A lone tryptophan stands out on one face of a bacterial WxcM-like domain-containing protein, among nonpolar strand residues and polar loops. That face is the target here, and the binder is a nanobody.

Target sequence: MKPIPKHSDERGFLIEFLREDENILNFKGQVYASTISPGDIRGNHYHNEKTEIFCVLKGKLKVLIQNINSNKVDEFILDGNKEDLDRLLVPPKFAHTFTNIGNEEVILLAWGNKVHNHEDPDQYEFIIKKQ

Starting nanobody: EVQLVESGGGLVQPGGSLRLSCAASGSTFNIIRTAWYRQAPGKGRELVAGIILGLDPNYADSVKGRFTISRDNAKNTLYLQMNSLRPEDTAVYYCAFGDLGIDPGSDMKYWGQGTLVTVSS

Nothing is measured: the structures are computed, and each effect comes from comparing predicted interfaces. Numbering runs sequentially along each chain, not by an antibody scheme. All mutations are in the nanobody and are made on the running best, initially the starting design.

Q: What is the predicted effect of D56L/I102G/P104T on binding?

A: Negative. In the starting binder, CDR2 Asp56 hydrogen-bonds to target Asn26, while in CDR3 Ile102 lies against target Phe76 and Asp86, and Pro104 against Pro3. Leucine cannot make that bond, and glycine has no side chain to bury. The variant cannot be placed reliably, and no single mutation can be blamed.

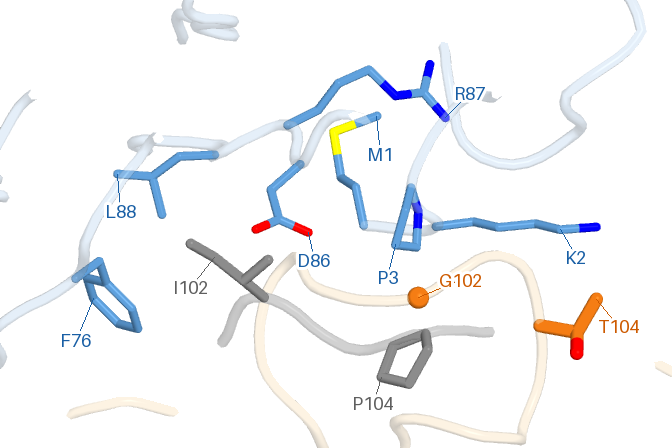
I102G/P104T overlaid on the earlier pose near target Pro3, Phe76 and Asp86, with old side chains gray, new ones orange and target residues blue. Throughout, dashed lines are the polar contacts of just the one model drawn; only those that persist from model to model count as bonds in the text.

Q: If we introduce F29M/G101S/D103E, should we expect the binder to improve?

A: No, expect no meaningful change. In CDR1, Met29 keeps phenylalanine's backbone hydrogen bond to target Asn67 and its contact with Asn69 and Ser70. Ser101 gains a backbone bond to target Met1, but Glu103 loses a faint touch on Met1 and Lys2, and binder Asn30 loses its bond to target Asp74. Gains and losses may cancel, and the starting design stays.

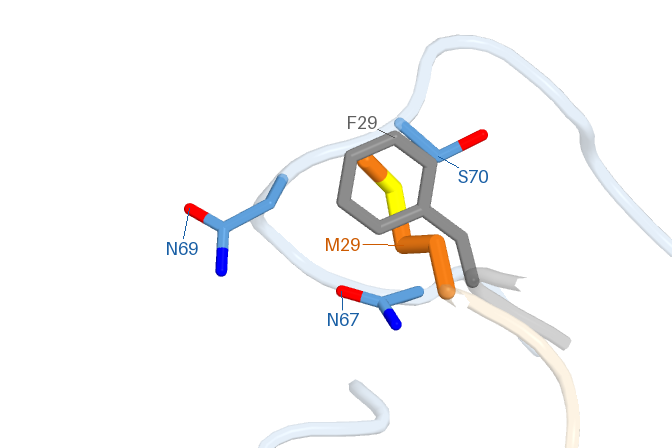
F29M beside target Asn67, Asn69 and Ser70.

Q: Is the binder predicted to be weaker or stronger with I32Y/G54D/D103T?

A: Much weaker, with no dependable pose. Binder Ile32 rests on target Pro91 and Phe94, the backbone of Gly54 bonds to target Asn113, and Asp103 only grazes the target. Tyrosine may be too bulky, or aspartate may disturb the CDR2 backbone.

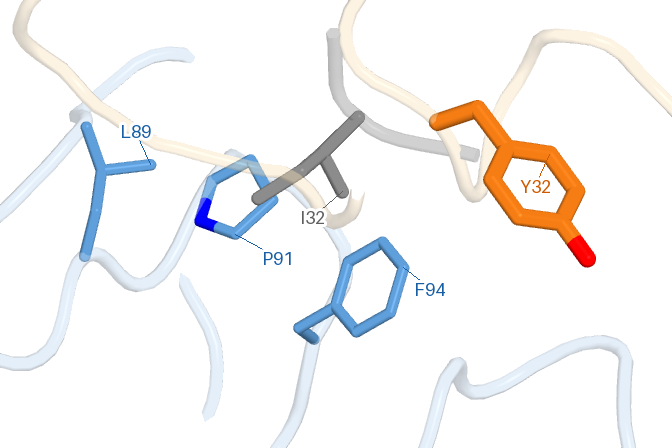
I32Y overlaid on the earlier pose near target Leu89, Pro91 and Phe94.

Q: Is N30V/G54H/D56L predicted to improve on the running best?

A: No, it is a large step backward, and its placement is uncertain. Valine and leucine cannot reproduce the side-chain hydrogen bonds from binder Asn30 to target Asp74 and from Asp56 to target Asn26. Histidine also adds bulk where Gly54 meets target Asn113. Any of these could be responsible.

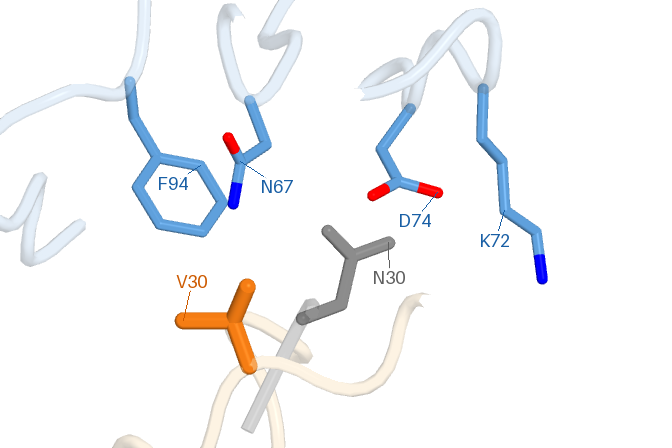
N30V near target Asn67, Lys72, Asp74 and Phe94.

Q: What effect is L55T predicted to have on binding?

A: Strongly negative. Leu55 of CDR2 nestles against target Thr51, Trp111 and Asn113, and with threonine the model no longer settles on a pose. Threonine is shorter and more polar, so this single mutation suggests that the spot beside the tryptophan needs leucine's nonpolar reach.

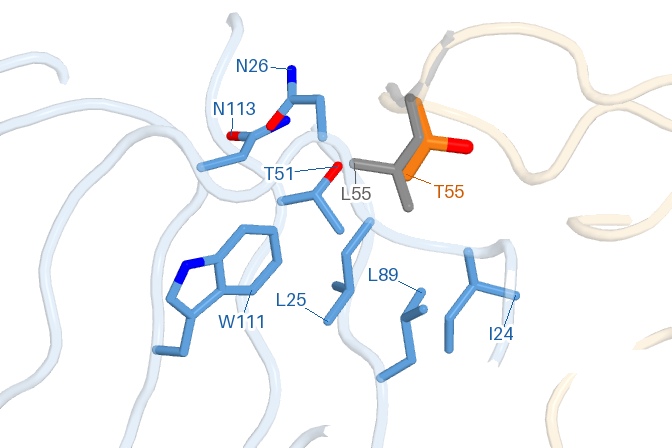
L55T near target Thr51, Trp111 and Asn113.

Q: Should we expect F29D/N30R/N58I to improve the binder?

A: Yes, an improvement is expected. Asp29 keeps the backbone bond to target Asn67 and, though it leaves Asn69, adds a hydrogen bond to Ser70. Arg30 turns a hydrogen bond with target Asp74 into a salt bridge. In CDR2, Ile58 still touches target Asn23 but gives up a bond to its backbone. Better polar pairing in CDR1 is a plausible cause, although no mutation is isolated. All three are carried forward.

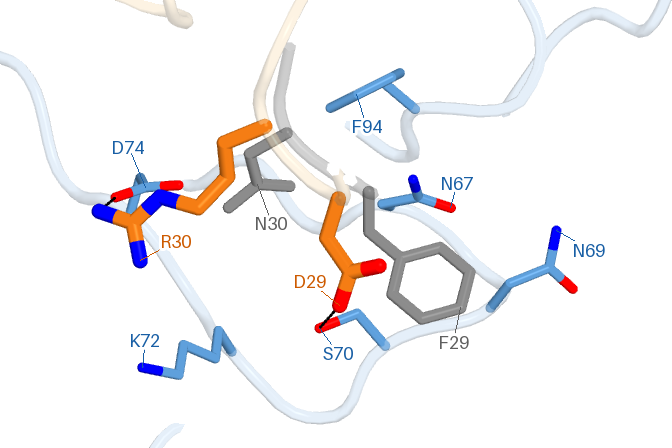
F29D/N30R near target Asn67, Ser70, Lys72 and Asp74.

Q: Weaker or stronger, by prediction: the binder with L100I?

A: Stronger. Leu100 of CDR3 touches target Ile65, Asp74, Phe76 and Phe94, whereas isoleucine keeps just Ile65 and Phe94. The contacts alone do not explain the gain; branching nearer the backbone may fit better or steady the loop. Ile100 joins the running best.

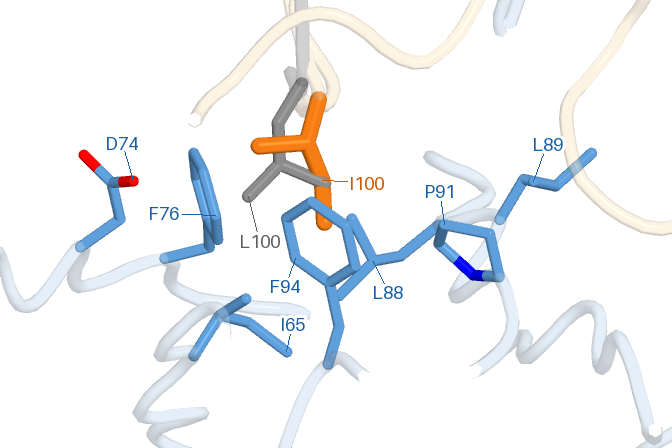
L100I among target Ile65, Asp74, Phe76 and Phe94.

Q: Is the I102G variant predicted to beat the running best?

A: No, it is a step backward. Binder Ile102 now lies against target Phe76, Asp86 and Leu88, and glycine holds no lasting contact. The likely cost is lost nonpolar burial, perhaps with a looser CDR3.

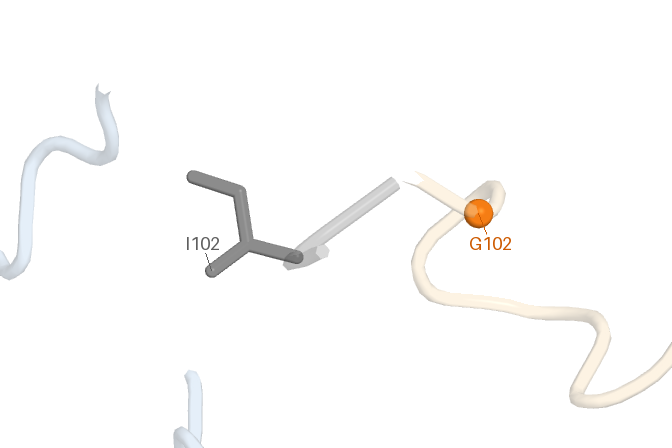
I102G with the old binder overlaid on the new pose and no target residue near enough to draw.

Q: What is the predicted effect of G101L on binding?

A: Strongly negative. Binder Gly101 only brushes target Met1, Phe76 and Leu88, yet leucine here leaves the pose unresolved. Serine was accommodated in an earlier combination, so the trouble is probably leucine's size rather than a strict need for glycine.

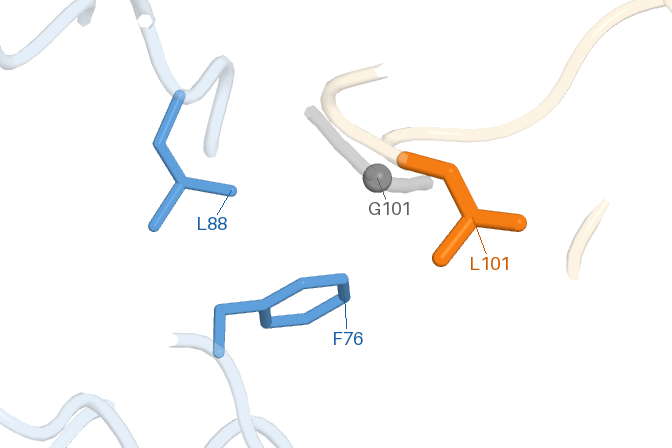
G101L beside target Phe76 and Leu88.

Q: If we introduce L55V/I58L/I102M, should we expect an improvement?

A: No, expect a decline. Val55 keeps target Thr51 but no longer reaches Trp111 or Asn113. Leu58 still touches target Asn23, and Met102 retains Phe76 and Leu88 while trading Asp86 for Leu78. The shorter side chain at 55 is a reasonable suspect given L55T, but the other mutations may contribute.

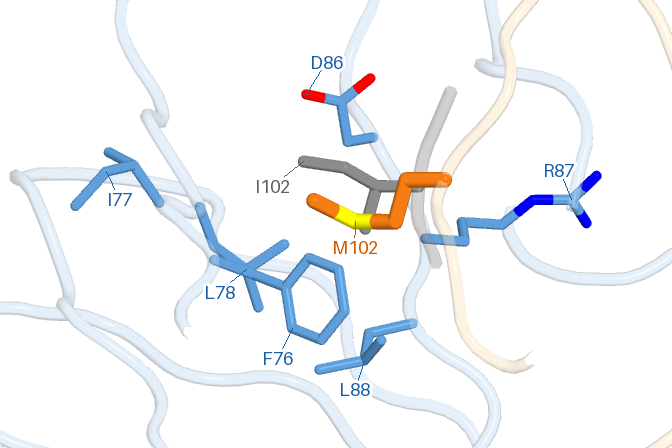
I102M near target Phe76, Leu78, Asp86 and Leu88.

Q: Is the binder predicted to be weaker or stronger with I100F?

A: Weaker. Phe100 keeps target Ile65 and Phe94, adds Asp74, Phe76 and Pro91, and forms a backbone bond with Leu89. Its neighbours shift too: binder Ile102 swaps target Asp86 for Ile53 and Leu89, and Pro104 reaches target Lys2. However, binder Asp29 loses its backbone bond to target Asn67 and its close fit against Ser70. The ring seems to gain local contact at the expense of CDR1.

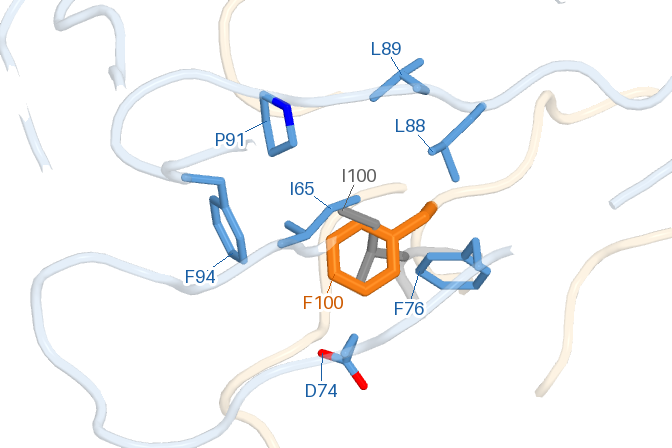
I100F among target Ile65, Phe76, Leu89, Pro91 and Phe94.

Q: Does the model predict that I102A improves on the running best?

A: No, it falls behind. Like glycine, alanine loses isoleucine's hold on target Phe76, Asp86 and Leu88. Since alanine is less flexible than glycine, missing side-chain bulk is the simpler explanation for both results.

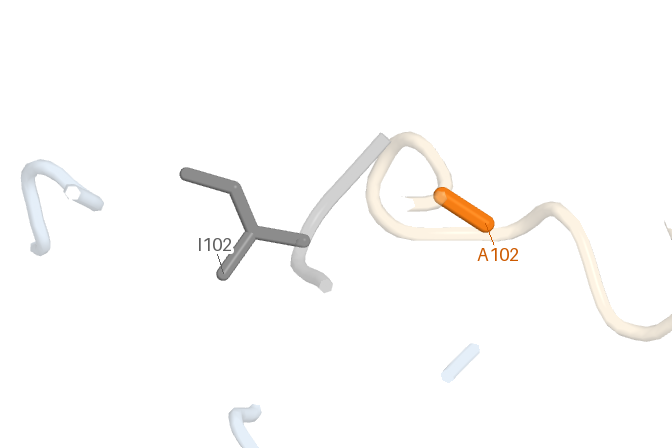
I102A with the old binder overlaid on the new pose and no target residue within drawing range.

Q: What effect on binding is predicted for D29Y/L55S/I58L?

A: A strongly negative one, with no trustworthy pose. Tyrosine replaces the aspartate that bonds to target Ser70, and leucine alters the side chain facing target Asn23. Serine puts a small polar group where binder Leu55 meets target Trp111, which echoes L55T without proving the cause.

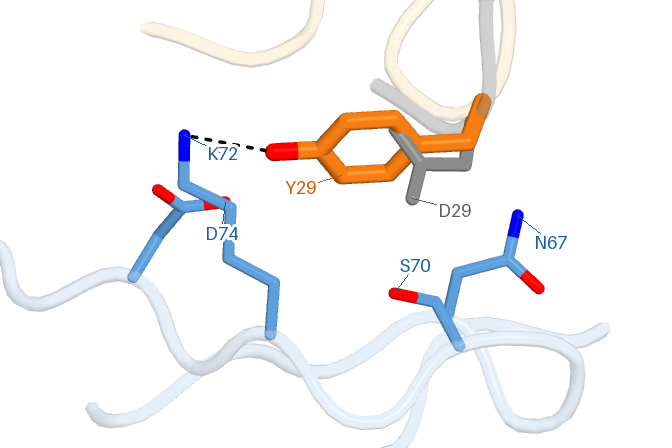
D29Y near target Asn67, Ser70 and Lys72.

Q: Should we expect the binder to improve with R33N/G54F/I102Y?

A: No, expect a steep decline; the model cannot seat the variant reliably. Binder Arg33 merely skims target Met1. The other mutations put aromatic rings where Gly54 bonds to target Asn113 and where Ile102 meets Phe76, Asp86 and Leu88. Crowding at either spot is possible.

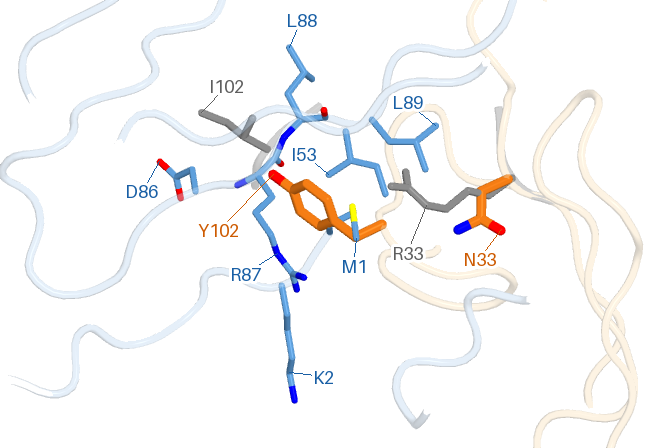
R33N/I102Y overlaid on the earlier pose near target Met1, Asp86 and Leu88.

Q: Weaker or stronger, by prediction: the binder with T34M?

A: Stronger. Neither threonine nor methionine at this CDR1 position stays in touch with the target, so direct contacts offer no explanation. Methionine is common here in antibody domains, where it usually points inward, and it may support the loop. Met34 is carried forward.

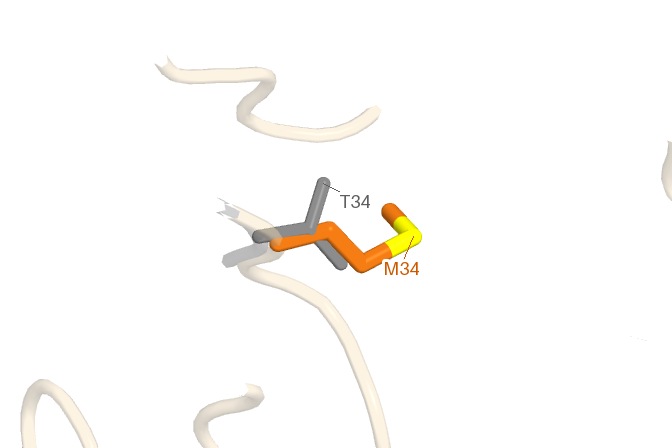
T34M, with no target residue close enough to draw.

Q: Is I58V predicted to improve on the running best?

A: No, the two are roughly equal. Binder Ile58 rests against target Asn23, which the shorter valine scarcely reaches. That contact apparently contributes little, and the running best keeps isoleucine.

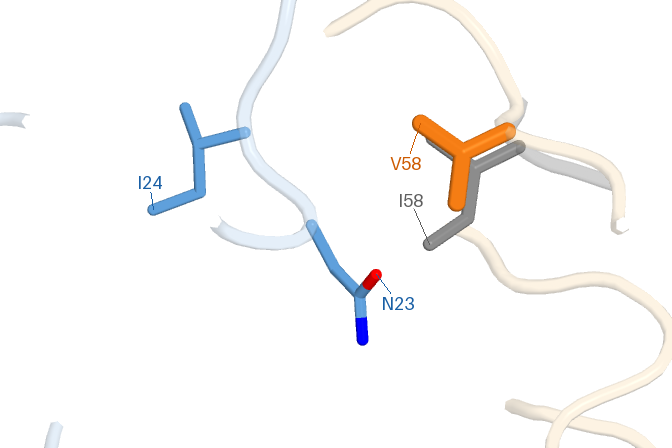
I58V beside target Asn23 and Ile24.

Q: What is the predicted effect of D29E/L53I/I100F on binding?

A: Strongly negative, and the pose is uncertain. In the running best, Asp29 bonds to target Asn67 and Ser70 and now also forms a salt bridge with Lys72; glutamate keeps the charge but extends it further. Binder Leu53 bonds through its backbone to target Thr51 and leans on Pro91, a fit that isoleucine could alter. Phe100, replacing the isoleucine against target Ile65 and Phe94, was already unfavorable alone, and the other mutations may deepen the loss.

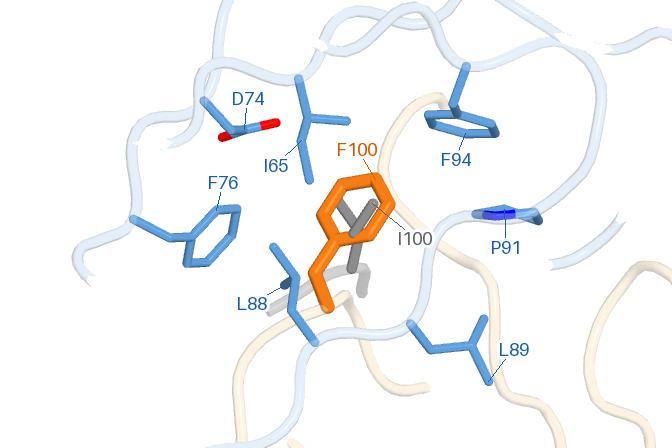
I100F near target Ile65, Phe76, Pro91 and Phe94.

Q: If we introduce I102G now that Met34 is present, should we expect an improvement?

A: No, expect a decline. Glycine again gives up contact with target Phe76, Asp86 and Leu88, so the value of binder Ile102 appears to persist in this background.

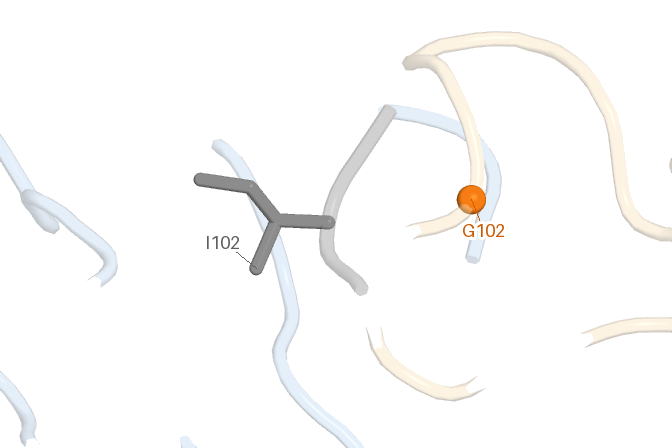
I102G with the old binder overlaid on the new pose and no target residue lying close enough to show.

The best design overall carries F29D/N30R/T34M/N58I/L100I. It is predicted to bind far better than the start, and its interface is modelled with confidence.

Final nanobody: EVQLVESGGGLVQPGGSLRLSCAASGSTDRIIRMAWYRQAPGKGRELVAGIILGLDPIYADSVKGRFTISRDNAKNTLYLQMNSLRPEDTAVYYCAFGDIGIDPGSDMKYWGQGTLVTVSS

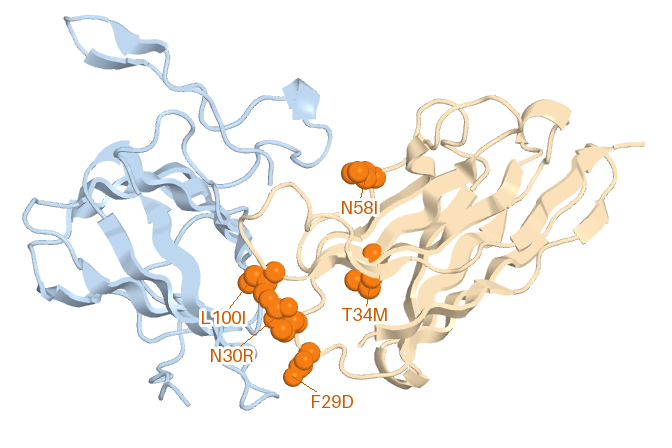
The whole final complex, with the target pale blue, the binder pale orange and side chains that differ from the start as orange spheres.

For this target, the predictions favor well-fitted aliphatic side chains at the nonpolar patches. The best supported are binder Leu55 against target Trp111, Ile100 against Ile65 and Phe94, and Ile102 against Phe76 and Leu88. Binder Ile32, Ile52 and Leu53 cover target Ile24, Leu89, Pro91 and Phe94, though none was mutated alone.

At the polar edge, the predictions favor complementary charges: binder Asp29 facing target Ser70 and Lys72, and Arg30 facing Asp74, a pairing gained together with Ile58. Binder Ser27 also bonds to target Lys72, and backbone bonds from positions 29, 53 and 54 reach target Asn67, Thr51 and Asn113. Methionine is preferred to threonine at 34 despite lying off the interface, while 58 accepts isoleucine or valine.

The predictions argue against a short or polar residue at 55, glycine or alanine at 102, phenylalanine at 100 despite its wider contact, and bulk at 101. Gly54 is also best kept, although its replacements were only tried alongside other mutations.